# A helical minibinder against an anticodon-binding domain

The target is an anticodon-binding domain-containing protein from an Anaerolineae bacterium, and the sequence used may be just one domain of it. The site ran from the target's N-terminal helix, past L20, W22, P28 and Y29, to a strand carrying L58 and a helix carrying L75 and I76. Charged residues such as E56, D61 and R62 bordered this largely nonpolar surface.

Target sequence: MGVTRALACLAEEHRDEYGLVWPVSEAPYHVHLAALRGGEETADSLYAQLQEAGVEVLYDDRKEAPGVKFNDADLIGLPLRLTVSKRSLKNGGVEAKLRRETERQIVPLTDAVAHVRNQIQVLQSDT

Starting binder: DEHKIEKIEEISKLIKQLKIARKIISSHFRIKGSSSGEKKPRFMSMLDEWIEILEELKKEIEQ

The 63-residue binder laid two helices and their connecting loop across the site. All structures and outcomes here come from a computational model, so they are plausible predictions that no experiment has checked. Each variant was made from the running best, initially the starting design, and compared with it.

## The target's N-terminal helix and the surface around W22

The first variant, W50->N, was neither a better nor a poorer predicted binder. In the binder's second helix, W50 had rested on target L7 and W22. The much smaller asparagine still reached L7 but lost W22, which suggested that the contact between the two tryptophans contributed little in this pose.

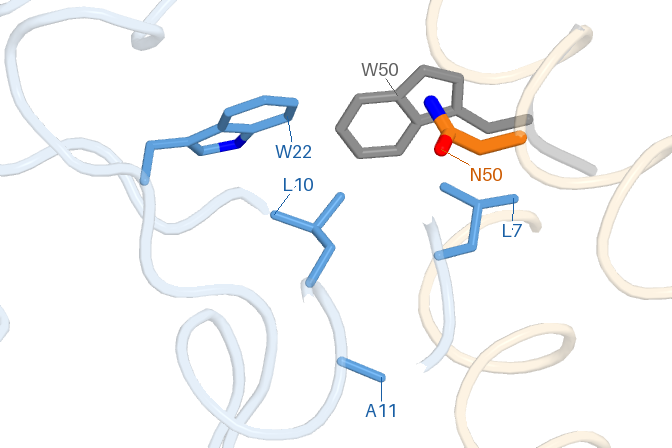
W50->N near target L7, L10, A11 and W22, with the old side chain in gray, the new one in orange and the target's residues in blue. In every panel, a dashed line is a polar contact in that particular model; the text follows the consensus of the predictions, so the two can differ.

I24->L + I31->H + W50->R also came out about level as a predicted binder. The binder's first helix had placed I24 against target D72 and L75, and I31 against L58. The swaps reshaped one aliphatic side chain and made two nonpolar positions polar, but the model could not place the variant reliably, so its contacts were unknown.

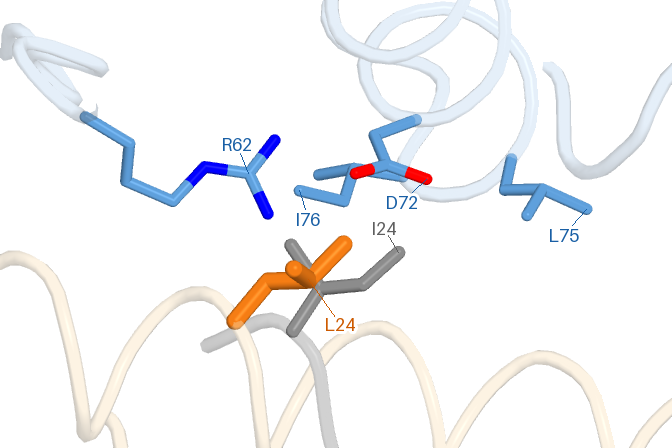
I24->L with target R62, D72, L75 and I76.

With L14->I, predicted binding was essentially unchanged. Binder L14, on the first helix, had leaned on target A11. Isoleucine is equally nonpolar but branches closer to the backbone, and the pose was too uncertain to show how that shape fitted.

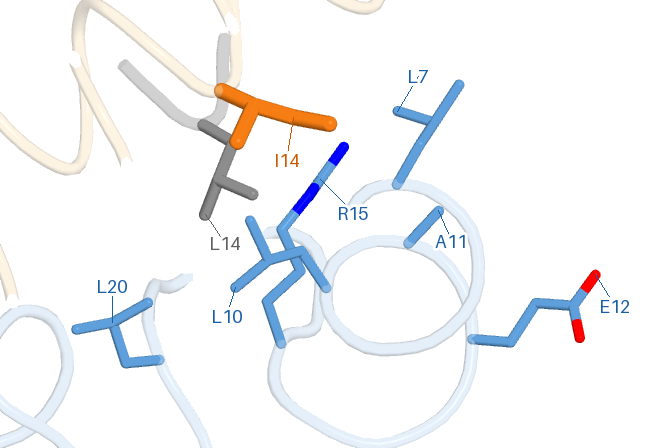
L14->I beside target L7, L10, A11, E12, R15 and L20.

I20->V + F43->Y + L54->I made a predicted binder comparable to the start. Binder I20 had touched target L75, and L54 had touched A8. F43, early in the second helix, had sat among target W22, P28, Y29 and I76. All three swaps were chemically conservative, though no dependable pose emerged to show whether those contacts survived.

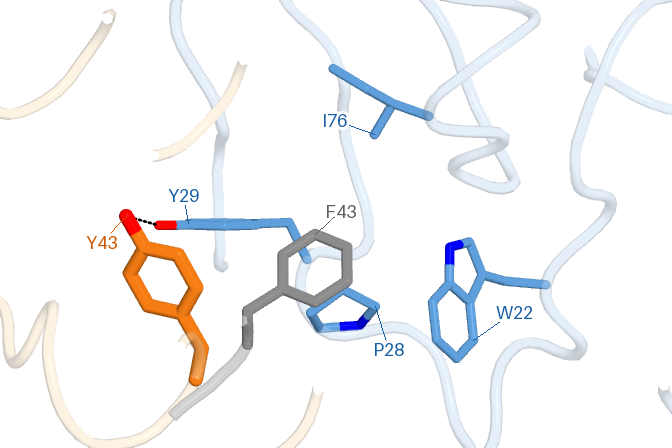
F43->Y among target W22, P28, Y29 and I76.

W50->Q was no better or poorer a predicted binder. Glutamine gave up target W22, lay against L7 and A8, and hydrogen-bonded to the L7 backbone. Binder I53 also reached target A8, while the salt bridge from binder R30 to target D61 disappeared. The gains and losses may have cancelled, and again the tryptophan appeared replaceable.

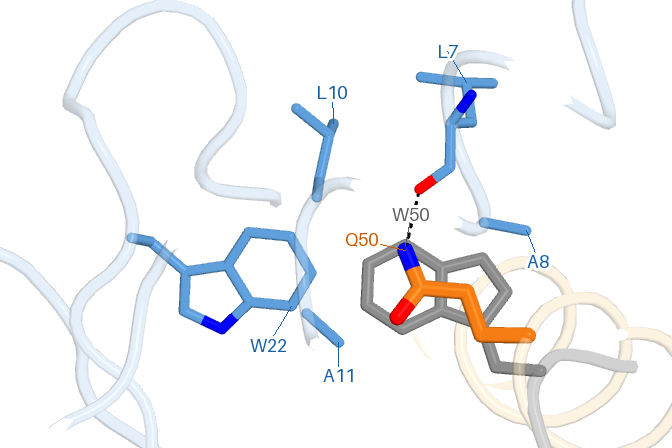
W50->Q with target L7, A8, L10, A11 and W22.

For E10->H + K13->R + F43->L, the prediction again stayed about where it was. Binder E10 had sat close to the like charge of target E12, and K13 had only grazed target R15. Histidine removed a possible repulsion, arginine kept the positive charge, and leucine offered less surface than the ring at 43. With the binding mode unresolved, these effects could not be separated.

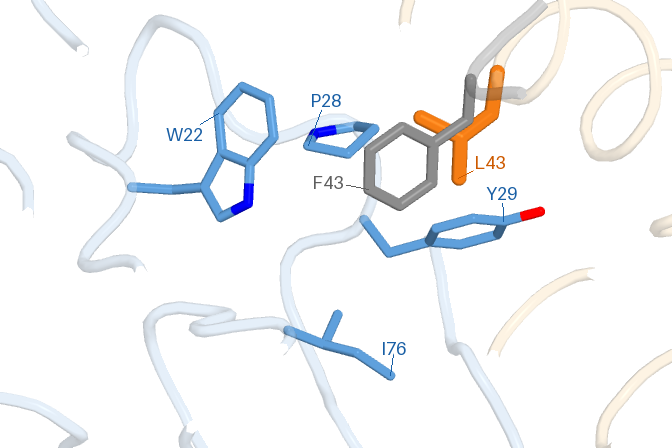
F43->L with target W22, P28, Y29 and I76.

L14->M gave an equivalent predicted binder. The longer, more flexible methionine left target A11 and lay along E12 and R15. The carbon stems of charged residues can support such packing, but the exchange brought no evident advantage. None of these swaps was carried forward.

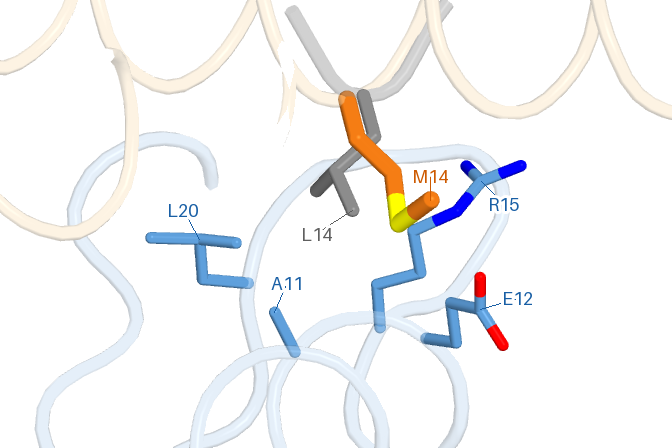
L14->M near target A11, E12, R15 and L20.

## The end of the binder's first helix and its loop

I20->Y + R30->P + I31->R was roughly as good a predicted binder as the start. It put a large ring where binder I20 had met target L75, removed the arginine that paired with target D61, and placed a charge where I31 had met L58. Proline also tends to break helices. The pose was uncertain, so the level result was weak evidence that these positions tolerated such changes.

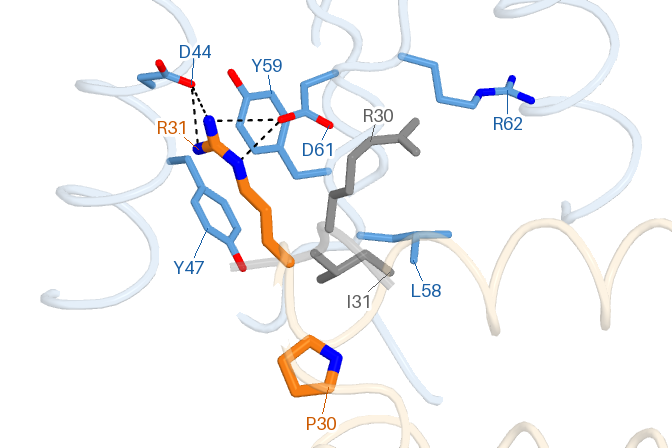
I31->R + R30->P with target D44, Y47, L58, Y59, D61 and R62.

K39->M left the binder neither better nor poorer in the prediction. From the loop, K39 had formed a salt bridge with target E56, hydrogen-bonded to the P28 backbone and lain against Y29. Methionine has similar reach but no amino group, and it retained only the Y29 contact. The lysine's polar bonds apparently added little, as often happens where water can compete for them.

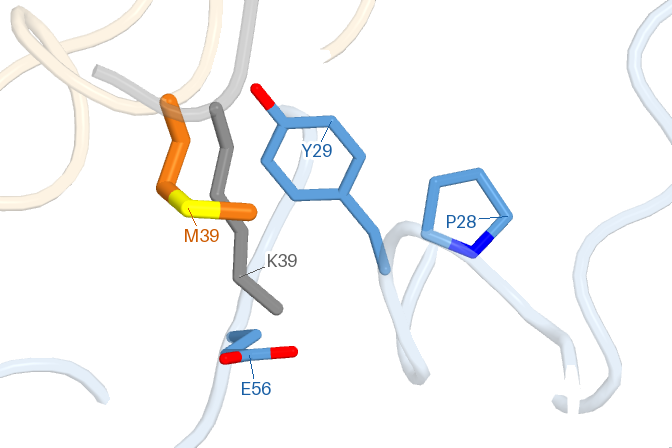
K39->M beside target P28, Y29 and E56.

K32->T likewise made no real difference to predicted binding. At the end of the binder's first helix, K32 had paired with target D44 and engaged Y47 through packing and a backbone hydrogen bond. The short threonine merely brushed Y47 and Y59. Binder R30 also lost target D61, while W50 picked up V3. The salt bridges at this end therefore seemed dispensable.

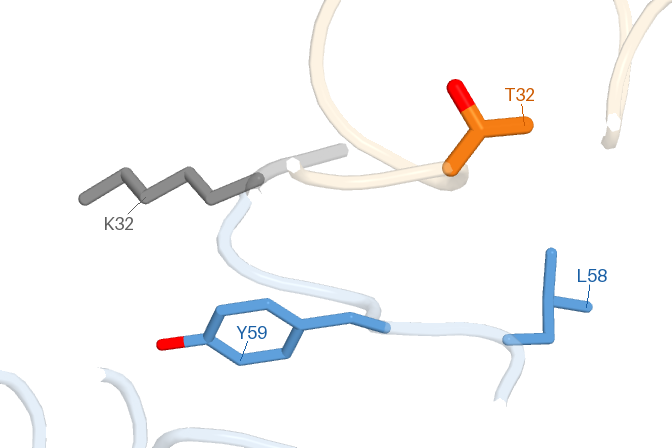
K32->T near target L58 and Y59, with the old binder laid onto the new pose.

The swap I31->F yielded a predicted binder on a par with the running best. The ring kept isoleucine's contact with target L58 and extended to Y29. Binder A21 settled against target I76, but the backbone hydrogen bond between binder K40 and target Y29 was lost. The added packing brought no net gain, and the starting design remained the running best.

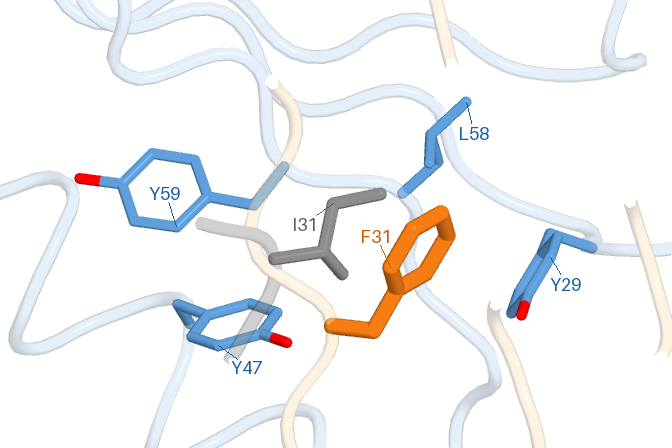
I31->F with target Y29, Y47, L58 and Y59.

## The surface between target L58 and I76

I24->Y + S27->F + S36->Y was a poorer predicted binder. Binder I24 had fitted against target D72 and L75, whereas S27 in the first helix and S36 in the loop had made no lasting target contact. The new aromatic rings may have crowded the interface or left nonpolar surface exposed. The model found no trustworthy pose, and no single swap could be blamed.

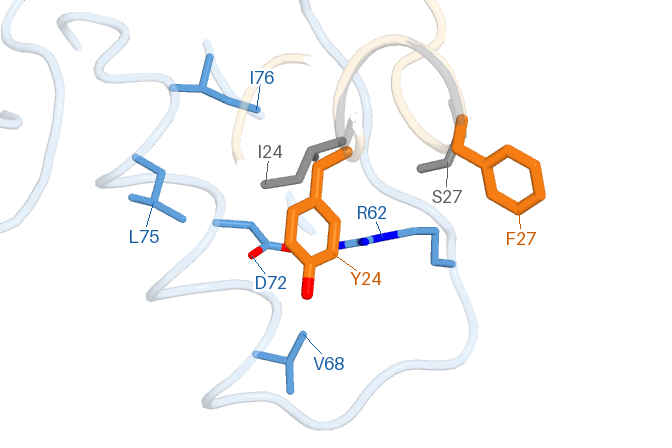
I24->Y + S27->F near target R62, V68, D72, L75 and I76, with the variant laid onto the earlier design's pose.

F43->Y, this time alone, was about equal to the running best as a predicted binder. Tyrosine held on to target P28, Y29 and I76 but lost W22. Elsewhere, binder K13 packed against target R15, and binder Q17 against target L20. The site seemed to accept an added hydroxyl without rewarding it.

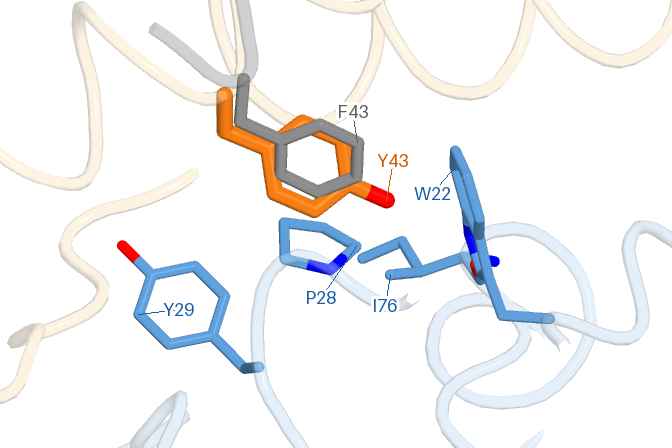
F43->Y with target W22, P28, Y29 and I76.

Combining L14->A + I25->K + R30->Q produced a poorer predicted binder. Alanine shortened the side chain that had met target A11, lysine put a charge where binder I25 had met target I76, and glutamine could not form a salt bridge with D61. Since other variants had lost that bridge without harm, the nonpolar losses were the likelier cause. That remained an inference, because the swaps came together and the pose was unreliable.

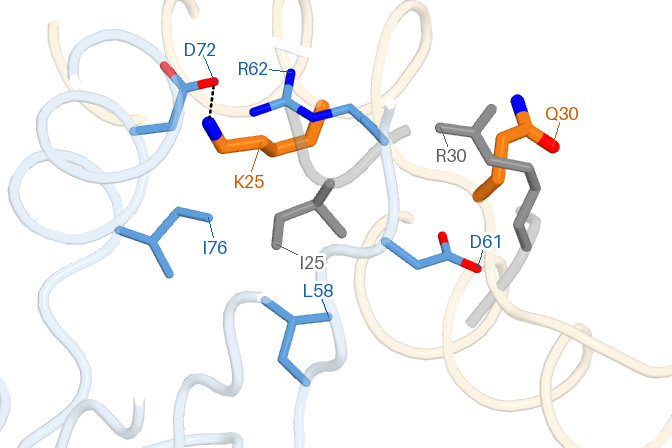
R30->Q + I25->K with target L58, D61, R62, D72 and I76.

H28->I made a far better predicted binder and became the running best. Late in the binder's first helix, histidine had packed only on target R62. Isoleucine kept that contact and also reached L58 and D60. A branched nonpolar side chain probably suited the surface formed by L58 and the carbon portions of its charged neighbours better than the polar ring had.

The pose shifted as well. Binder Q17 and S27 gained hydrogen bonds to target R15 and R62, respectively. In the loop, K39 lost its packing on target Y29 and its salt bridge to E56, and K40 lost its backbone bond to Y29. The single swap thus appeared to reseat the binder, with the first helix gaining contacts at the loop's expense.

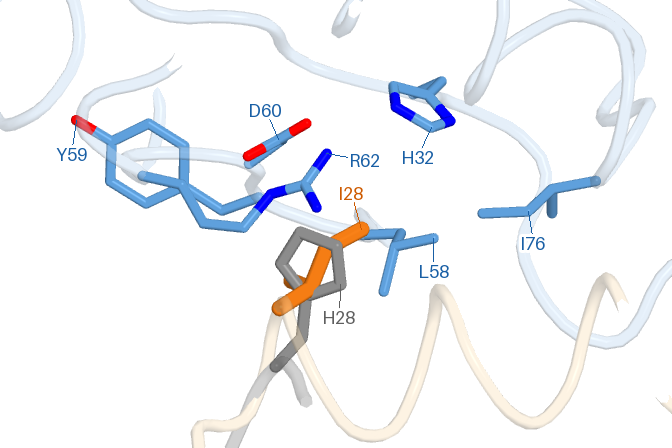
H28->I with target H32, L58, Y59, D60, R62 and I76.

## From target L20 and W22 back to the N-terminal helix

Built on the design carrying I28, L18->R + R30->K + F43->L was a much poorer predicted binder and was dropped. Arginine put a charge where binder L18 had met target L20. Lysine preserved the charge that had paired with D61, while leucine removed the ring nestled among W22, P28, Y29 and I76. Disrupted nonpolar packing was a plausible cause, but there was no credible pose to confirm it. F43->L had also appeared in a level variant of the starting design, so it could not be singled out.

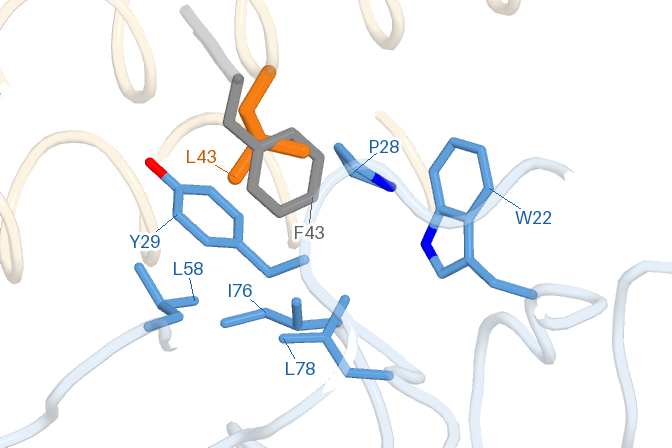
F43->L with target W22, P28, Y29, L58, I76 and L78.

K7->M + M46->I + W50->K, also built on the I28 design, was a far better predicted binder, and all three swaps were kept. Near the start of the binder's first helix, K7 had made no steady contact, whereas methionine lay against target V3, A6 and L7, a natural match for that nonpolar helix face. At binder position 46, isoleucine retained target P28 and gave up W22. At 50, tryptophan had touched target L7, L10 and W22, while lysine ran along W22 and E13 and formed a salt bridge with E13.

Binder L14 also moved from target A11 to E13, and binder I53 and L54 released target L7. The new packing at 7 and the charge pair at 50 were both plausible contributors, but no variant isolated either. W50->R had brought no gain earlier, although with different accompanying swaps and without I28.

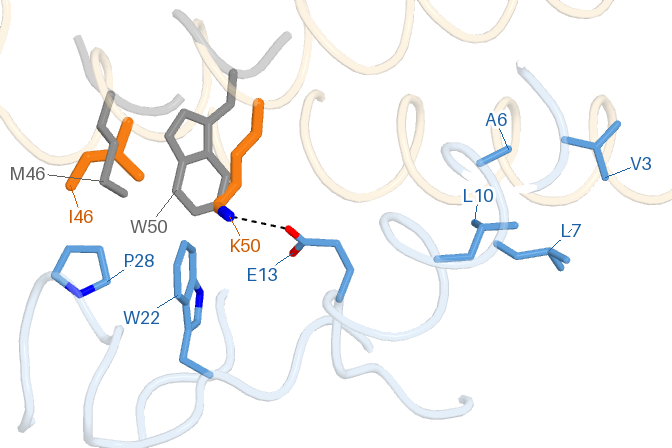
W50->K + M46->I with target V3, A6, L7, L10, E13, W22 and P28.

## The complete interface

The best design overall carried K7->M + H28->I + M46->I + W50->K. It was a far better predicted binder than the start, and its interface was modelled with confidence.

Final binder: DEHKIEMIEEISKLIKQLKIARKIISSIFRIKGSSSGEKKPRFMSILDEKIEILEELKKEIEQ

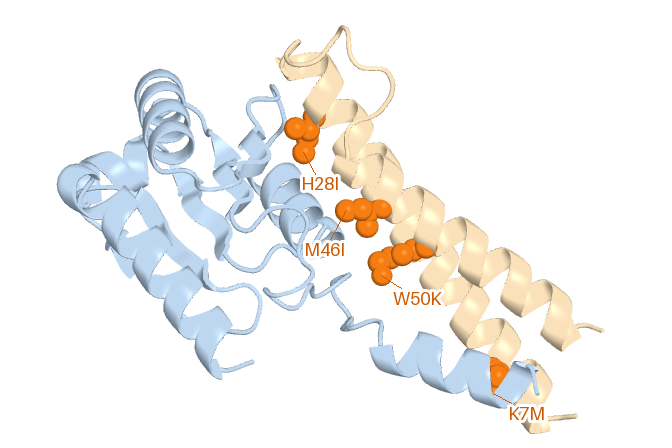
The whole final complex, with the target in pale blue, the binder in pale orange and the side chains that differ from the start as orange spheres.

## What this target wants from a binder

The predictions favored a long, mostly nonpolar helical face. The clearest evidence was for a branched aliphatic side chain at binder position 28, against target L58, D60 and R62. In the final model, binder I20, A21, I24 and I25 together covered target L75 and I76, L18 met L20, and F29 met Y29 and L58. On the second helix, F43 sat among target W22, P28, Y29, L58, I76 and L78, flanked by I46 on P28 and L47 on W22. An aromatic ring suited that position, with tyrosine doing about as well in the starting design.

At the target's N-terminal helix, the favored design offered nonpolar side chains, with binder M7 on V3, A6 and L7, I11 on L10, and L57 on A6 and C9. Its polar contacts included binder K50 with target E13, E10 with R15, and K32 with Y47 and Y59. Support for M7, I46 and K50 applied to them as a set.

The predictions gave little reason to preserve the starting salt bridges from binder R30, K32 and K39, or the tryptophan at 50. They argued against charges at binder positions 18 and 25 and against crowding aromatic rings around 24 and 27, although those warnings came only from combined swaps with uncertain poses.